How does a small helical protein hold on to a surface that is part grease and part charge? This site, on a rhodanese domain-containing protein from Methylobacterium gnaphalii, sets aromatic rings beside arginines and a glutamate, so a binder must cover the former without stranding the latter.

The target sequence: MHNTGLLDPSALSERWLVLDARSAENYRLGHWPRAIRVPVTDWETMAKQTNTDLAQDRHWRGSIGALGIDGRRPVAVYDDGRMTEAARVWFILQHFEWLPPSSMAAGPF

The starting design, a 73-residue minibinder: SLVAKALDFIDALEEASEENGRREEWRRVLAAFISKVLENPSGDAGSIRESIRSALDEAGLDDVADRLLDVFA

The predicted pose of the binder on its target:
């Protein structure tokens, strides 16, 4: 099967790091088992501020690392089905080289 | 940088999707974008821009393609 940037949830295993790009409220109401929530709205705001923009390598590596993302496990990111939030997270992680090649962005699964 | 351009593209795509409601088409364009970056992680913005235009055309979104691709200018 070709890698198309979309992941079938049945392909996930316990070794995958699953990220939830939805709101804190939706995460609290229920999320994929062991998913780590990414504060996408905060990341969007930081990316547009001079002192925390995407050129601020130490800031971003610190923020990403604090979530427990270690750059070794394959990562799957999901959101509420629009895929835009999952894609934002994916591109930020890709830029800072936190994604092994098997990592994927996906809508709801 | 590519990531800044990618975030700007996603912003523009999100605005366009709210205007015309072709949600499945927009999701397919995003999936293609991610796939092209996966194929060439070191790729320049120009080559990725051409790949995204192709994905927009295939999804029937060529009517908005120029506006969306301005972020890669």
């Amino acid at each position: 099967m070709h890698n198309t940037g979309l992941l079938d949830p049945s392909a996930l295993s316990e070794r995958w790091l699953v990220l939830d790009a939805r709101s804190a409220e939706n995460y609290r109401l229920g999320h994929w088992p062991r998913a780590i929530r990414v504060p996408v709205t905060d990341w969007e705001t930081m990316a547009k501020q001079t002192n925390t923009d995407l050129a601020q390598d130490r800031h971003w590596r610190g923020s990403i690392g604090a979530l427990g993302i270690d750059g070794r496990r394959p990562v799957a990111v999901y959101d509420d089905g629009r895929m835009t939030e999952a894609a934002r997270v994916w591109f930020i992680l890709q830029h800072f080289e936190w994604l092994p090649p098997s990592s994927m962005a996906a809508g709801p699964f | 940088s590519l990531v800044a351009k990618a975030l700007d593209f996603i912003d523009a795509l999100e605005e366009a999707s709210e205007e015309n409601g072709r949600r499945e088409e927009w999701r397919r364009v995003l999936a293609a974008f991610i796939s092209k970056v996966l194929e060439n992680p070191s790729g320049d913005a120009g080559s990725i821009r051409e790949s995204i235009r192709s994905a927009l055309d295939e999804a029937g979104l060529d009517d908005v393609a120029d506006r969306l691709l301005d972020v890669f200018a």

The binder meets the target through its first two helices. Mutations are always in the binder, and each variant is built on and compared with the current lead, initially the starting design. All structures and binding outcomes here are computer predictions, not measurements.

Suppose someone swaps Leu7 to Glu and Leu38 to Val, where the leucines rest against the target's Arg88 and Trp90, respectively. Would that be a predicted upgrade for binding?

Prediction: No, more of a wash, so the lead stays. Glu7 forms a salt bridge with Arg88, and Val38 touches the target's Asn3, Thr4 and Trp90. The binder's Asp11 also ends up near the target's like-charged Glu44, so gains and costs may cancel.

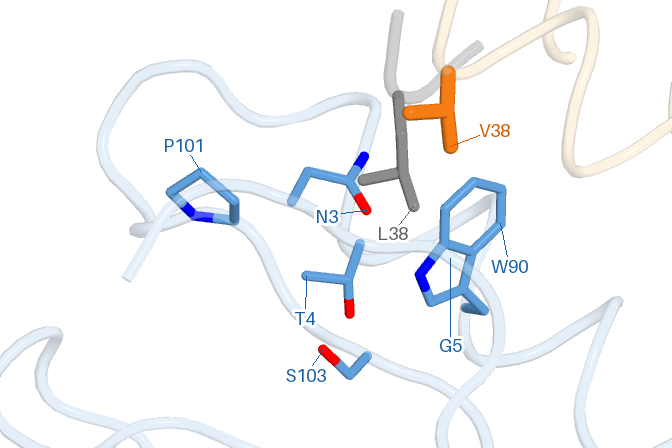
Leu38 to Val near the target's Asn3, Thr4 and Trp90, with the old side chain gray, the new one orange and target residues blue. In every panel, a dashed line is a polar contact in that particular model; the description keeps to bonds found in a majority of the models.

Is Ile10 to Tyr, together with Arg27 to Glu, harmful or helpful? Ile10 nestles among the target's Thr84, Ala87, Arg88 and Phe91, while Arg27 hydrogen-bonds to the backbone of the target's Gly81.

Prediction: Very harmful, apparently. The model cannot place this binder reliably. Tyrosine may be too bulky for the niche, and glutamate cannot donate arginine's hydrogen bond, but either could be responsible.

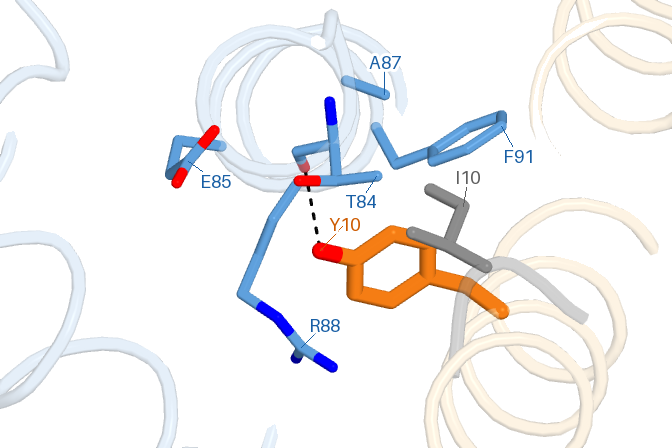
Ile10 to Tyr, with the target's Thr84, Ala87, Arg88 and Phe91.

Does the Val37 to Ile variant show enhanced predicted affinity over the current lead? Val37, in the second helix, lies against the target's Trp90 and Phe91.

Prediction: No, diminished. Ile37 keeps Phe91 but loses Trp90. The extra carbon probably spoils a close fit against the rings.

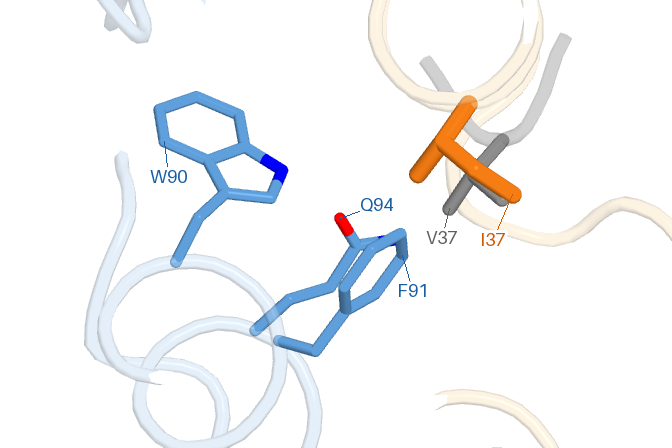
Val37 to Ile, with the target's Trp90, Phe91 and Gln94.

Is modelled binding gained or reduced with Ala6 to Leu? This small first-helix residue touches the target's Phe91.

Prediction: Reduced. Leu6 still reaches Phe91, but the binder's Ile34 and Val37 both lose the target's Trp90. The larger side chain seems to act as a wedge, easing the other helix off the surface.

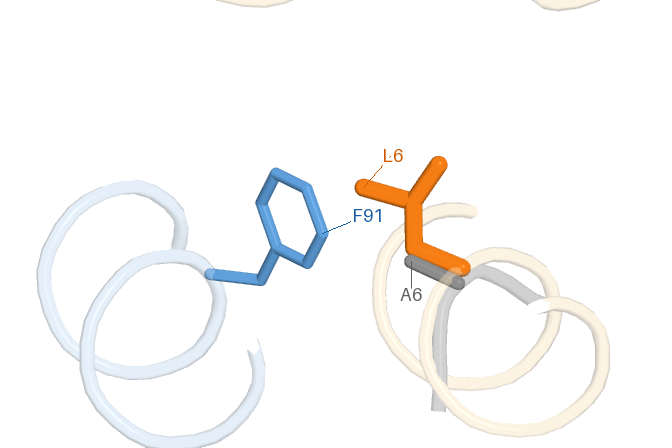
Ala6 to Leu beside the target's Phe91.

Suppose we change Leu7 to Ile and Arg27 to Met, altering the residues that meet the target's Arg88 and the backbone of its Gly81. Would the model call that an upgrade?

Prediction: No, a large downgrade, with no trustworthy docked structure. Methionine cannot replace arginine's hydrogen bond, and isoleucine branches closer to the helix backbone than leucine does. Position 7 has already tolerated glutamate, which casts suspicion on Met27 without settling the matter.

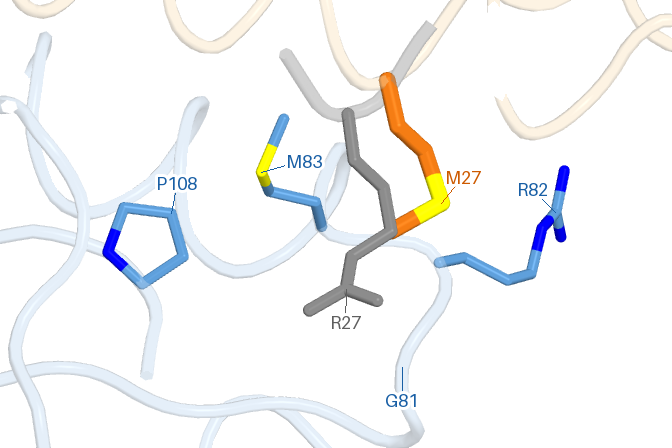
Arg27 to Met, with the target's Gly81, Arg82 and Met83.

Is the pairing of Arg23 to Thr and Ile34 to Asn harmful or helpful? Arg23 leans on the target's Arg82, and Ile34 covers its Trp90 and Phe91.

Prediction: Strongly harmful, apparently. Thr23 makes no lasting contact with the target, and Asn34 retains only Phe91. A polar amide is a plausible misfit against aromatic rings, though both mutations may contribute.

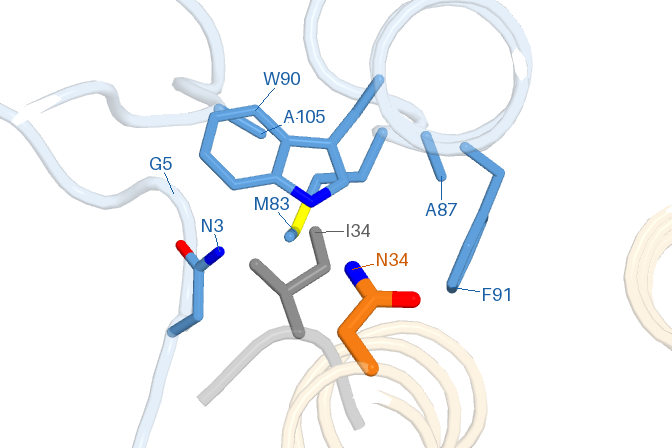
Ile34 to Asn, with the target's Ala87, Trp90 and Phe91.

Does combining Ile10 to Lys with Glu18 to Gln enhance predicted affinity? Ile10 fills the niche beside the target's Arg88 and Phe91, whereas Glu18 only grazes its Arg82.

Prediction: No, it is greatly diminished, and the model finds no convincing way to dock the binder. Lysine would push a positive charge into a largely greasy spot next to an arginine. That looks the likelier culprit, although Gln18 also removes a negative charge near Arg82.

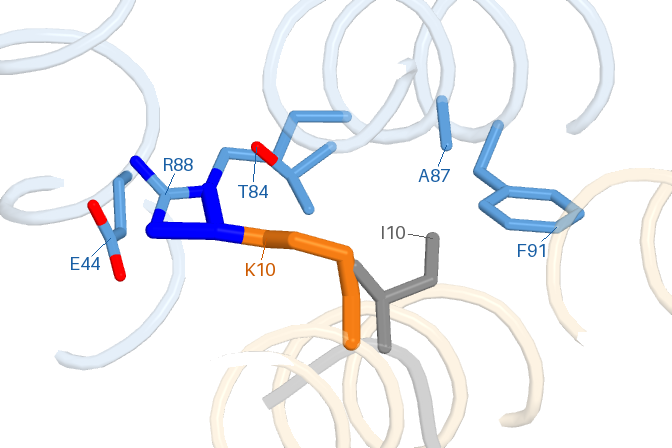
Ile10 to Lys, with the target's Thr84, Ala87, Arg88 and Phe91.

Is predicted binding gained or reduced with Ile34 to Thr alone? The isoleucine spans the target's Trp90 and Phe91.

Prediction: Reduced. Like asparagine, threonine holds Phe91 and lets go of Trp90. It shares isoleucine's branching but is shorter and more polar, suggesting that this position needs hydrocarbon with enough reach for both rings.

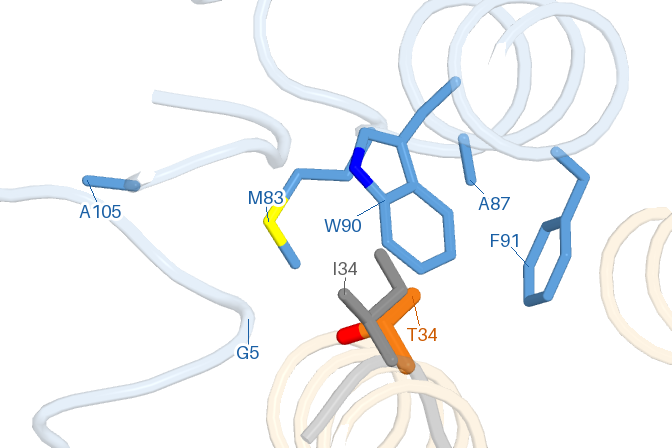
Ile34 to Thr, with the target's Ala87, Trp90 and Phe91.

Suppose someone introduces Ala6 to Pro and Phe33 to Asn. The original residues, on different helices, both touch the target's Phe91. Would that be an upgrade in the model?

Prediction: No, a steep downgrade, leaving the binder's position uncertain. Proline tends to disrupt helices, and asparagine gives up ring-to-ring packing. Either could undo the grip on Phe91.

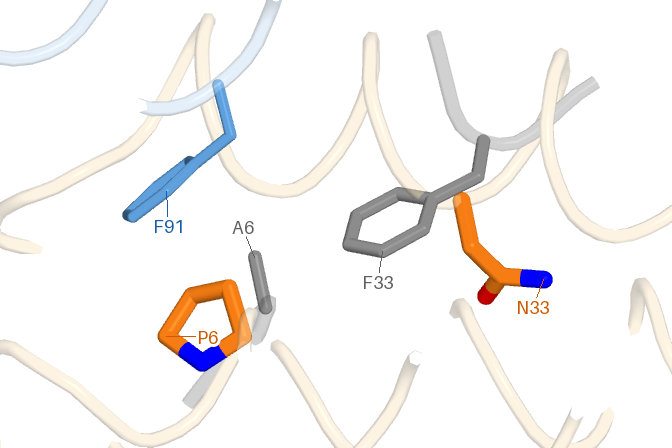
Ala6 to Pro and Phe33 to Asn around the target's Phe91.

Is Arg23 to Gln plus Leu38 to Arg harmful or helpful? Arg23 sits against the target's Arg82, and Leu38 against its Trp90.

Prediction: Helpful, apparently, and this variant becomes the current lead. Arg38 keeps the Trp90 contact and adds a hydrogen bond to the backbone of the target's Ser103, a natural job for a long chain with a polar tip. Gln23 only brushes Arg82, perhaps relieving repulsion between positive charges. The credit cannot be divided between them.

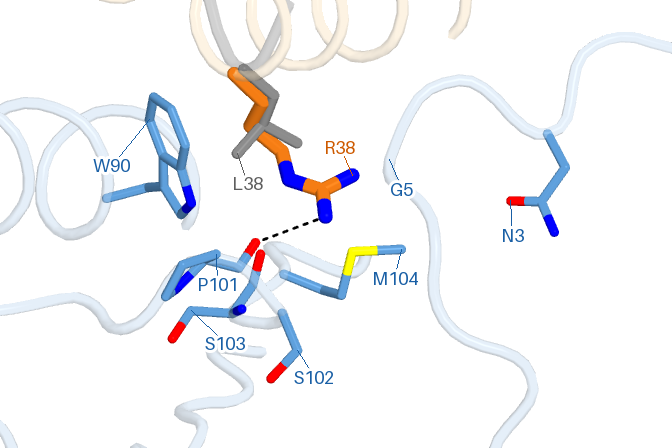
Leu38 to Arg, with the target's Trp90, Pro101 and Ser103.

Does a variant with Ala31 to Ile and Arg38 to Tyr show enhanced predicted affinity? In the new lead, Ala31 touches the target's Met83, while Arg38 engages its Trp90 and Ser103.

Prediction: No, comparable, and neither mutation is kept. Tyr38 stays on Trp90 without the Ser103 hydrogen bond, and Ile31 reaches the target's Leu6 as well as Met83. Added nonpolar packing may make up for the missing bond.

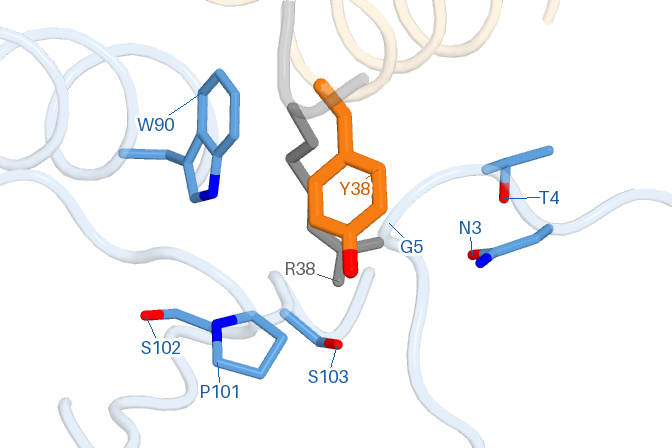
Arg38 to Tyr, with the target's Trp90, Pro101 and Ser103.

Is computed binding gained or reduced with Ala6 to Leu and Glu14 to Leu? Ala6 touches the target's Phe91. Glu14 forms a salt bridge with its Arg88 and a hydrogen bond with its Thr84, despite the like-charged Glu85 nearby.

Prediction: Sharply reduced. Leu14 merely skims the target's Arg82 and Arg88, with those polar bonds gone. Leu6 stays on Phe91, but the binder's Val37 again loses Trp90. Since Leu6 was already unfavorable alone, the missing charge is probably only part of the story.

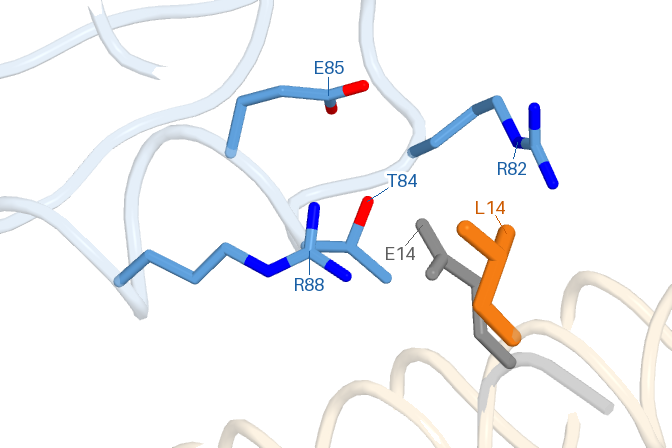
Glu14 to Leu, with the target's Arg82, Thr84, Glu85 and Arg88.

Suppose we change Ile10 to Leu and return Arg38 to Leu. Ile10 contacts the target's Thr84, Ala87, Arg88 and Phe91, and Arg38 its Trp90 and Ser103. Would that be a predicted upgrade?

Prediction: No, a downgrade. Leu10 loses Thr84, while Leu38 touches the target's Asn3, Thr4 and Trp90 but cannot hydrogen-bond to Ser103. The shifted branch at position 10, the lost bond, or both could explain it.

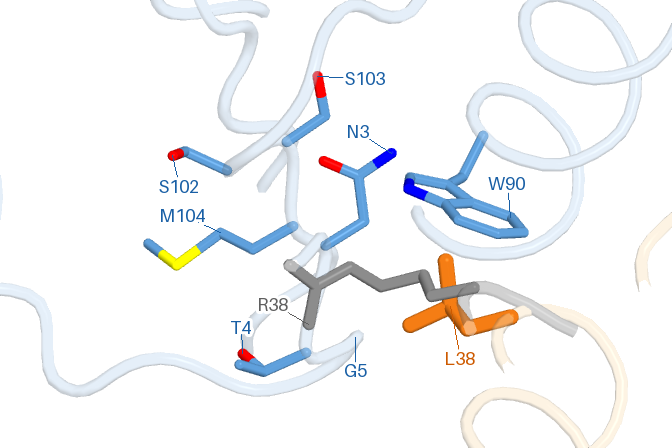
Arg38 to Leu, with the target's Asn3, Thr4, Trp90 and Ser103.

Is Trp26 to Tyr harmful or helpful? This second-helix tryptophan has no consistent contact with the target.

Prediction: Helpful, apparently, so Tyr26 joins Gln23 and Arg38 in the current lead. The tyrosine makes no consistent contact either, although the binder's Leu30 picks up the target's Ala87. A smaller ring might let the helices settle differently, but the contacts do not really explain the gain.

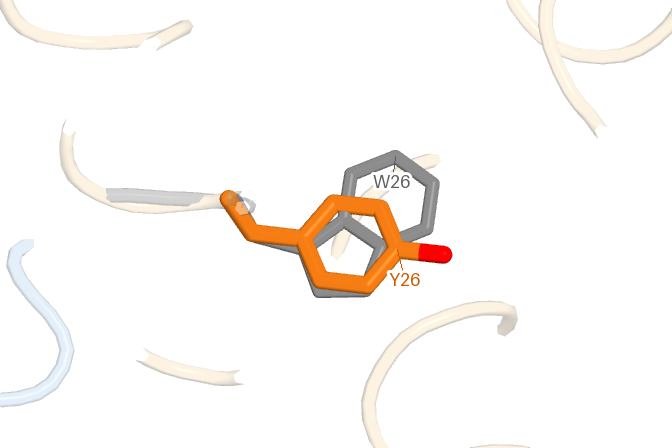
Trp26 to Tyr, with no target residue close enough to be drawn.

Does pairing Ala6 to Ser with Glu14 to Trp enhance predicted affinity? Ala6 rests on the target's Phe91, and in this lead Glu14 forms salt bridges with its Arg82 and Arg88.

Prediction: No, it is heavily diminished. Ser6 still touches Phe91, and Trp14 lies against Arg82 and Thr84, but the salt bridges vanish. As with leucine, bulk seems a poor substitute for charge, though both tests also altered position 6.

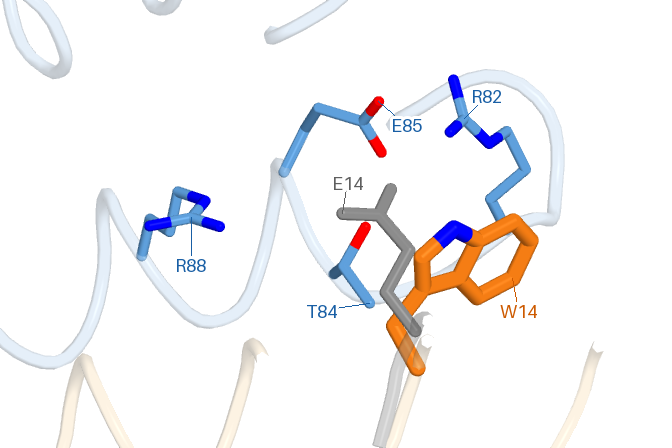
Glu14 to Trp, with the target's Arg82, Thr84, Glu85 and Arg88.

Is modelled binding gained or reduced with Ile10 to Val? The isoleucine is surrounded by the target's Thr84, Ala87, Arg88 and Phe91.

Prediction: Neither; it's about unchanged, and Ile10 stays. Valine loses Ala87 but keeps the rest, including the Thr84 contact that leucine dropped. A compact side chain that branches near the backbone appears to suit this niche.

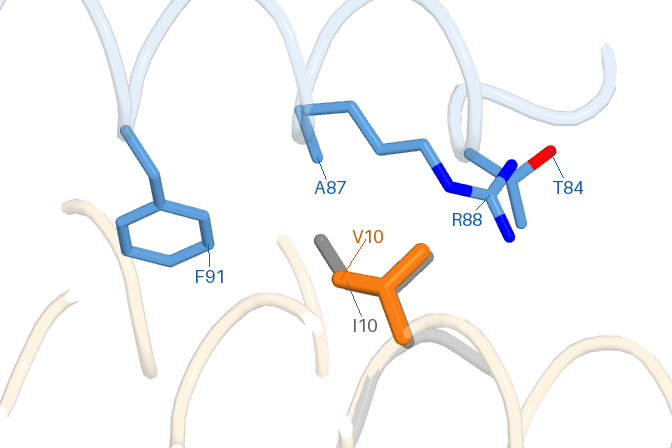
Ile10 to Val, with the target's Thr84, Ala87, Arg88 and Phe91.

Suppose someone swaps Arg27 to Trp. Here the arginine hydrogen-bonds to the target's Gly81 backbone and lies along its Arg82 and Met83. Would that be an upgrade for predicted binding?

Prediction: No, a downgrade. Trp27 touches Gly81 and Met83 but loses the hydrogen bond and the Arg82 contact. Together with the glutamate and methionine variants, this suggests that the target's loop favors a long, flexible hydrogen-bond donor.

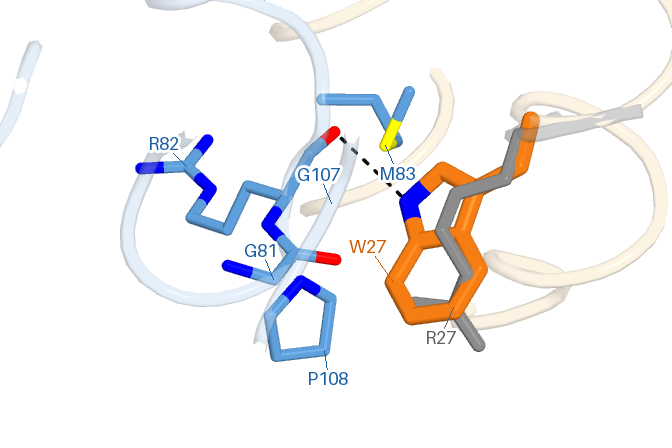
Arg27 to Trp, with the target's Gly81, Arg82 and Met83.

Is Leu30 to Trp harmful or helpful? The leucine sits against the target's Met83, Thr84 and Ala87.

Prediction: Severely harmful, apparently. Trp30 loses Thr84, while the binder's Ala31 loses Met83 and its Ile34 loses Ala87. The large ring probably props the second helix away from the target.

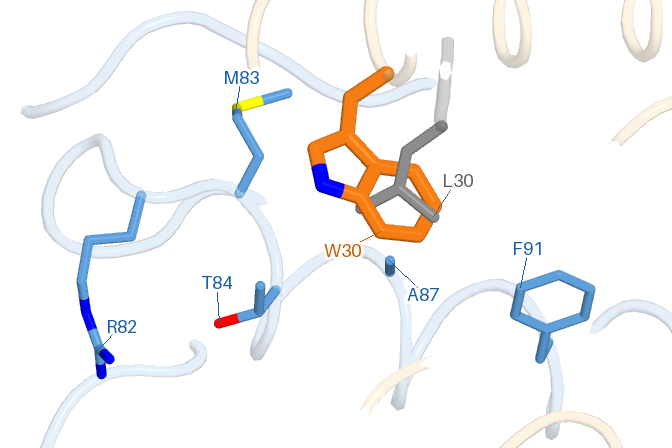
Leu30 to Trp, with the target's Met83, Thr84 and Ala87.

The best design overall carries Arg23 to Gln, Trp26 to Tyr and Leu38 to Arg. Its modelled interface is confident, and it is predicted to bind far better than the starting design.

The final sequence: SLVAKALDFIDALEEASEENGRQEEYRRVLAAFISKVRENPSGDAGSIRESIRSALDEAGLDDVADRLLDVFA

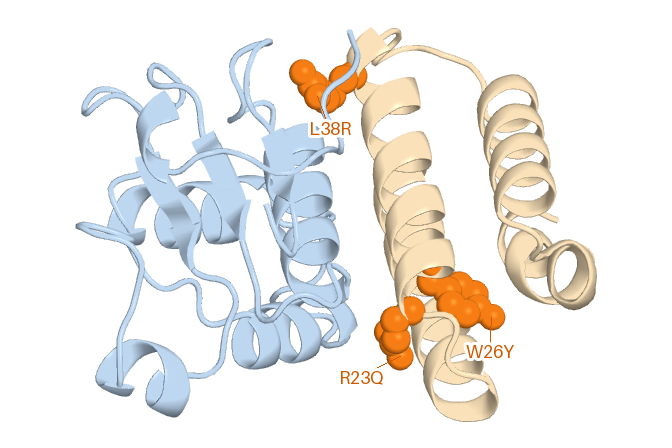
The final complex, with the target pale blue, the binder pale orange and side chains that differ from the start as orange spheres.

So what does this target want? The predictions favor closely fitted nonpolar side chains around its Trp90 and Phe91: a small Ala6, an aromatic Phe33, and Ile34 and Val37 reaching both rings. Isoleucine or valine suits binder position 10, and leucine suits position 30. The binder's Val3 extends this greasy patch toward the target's Leu54 and His95.

Around that core, the predictions favor the binder's Asp11 facing the target's Arg88, Glu14 bridging Arg82 and Arg88, and Arg27 donating a hydrogen bond to the Gly81 backbone. Position 38 is more forgiving, with every residue tried touching Trp90 and arginine also reaching Ser103. Gln23 and Tyr26 belong to the favored design despite making little or no direct contact.

They argue against extra bulk at binder positions 6, 30 and 37, polar residues at 34, and giving up Arg27. More tentatively, since those mutations came in pairs, they disfavor tyrosine or lysine at 10 and losing the negative charge at 14.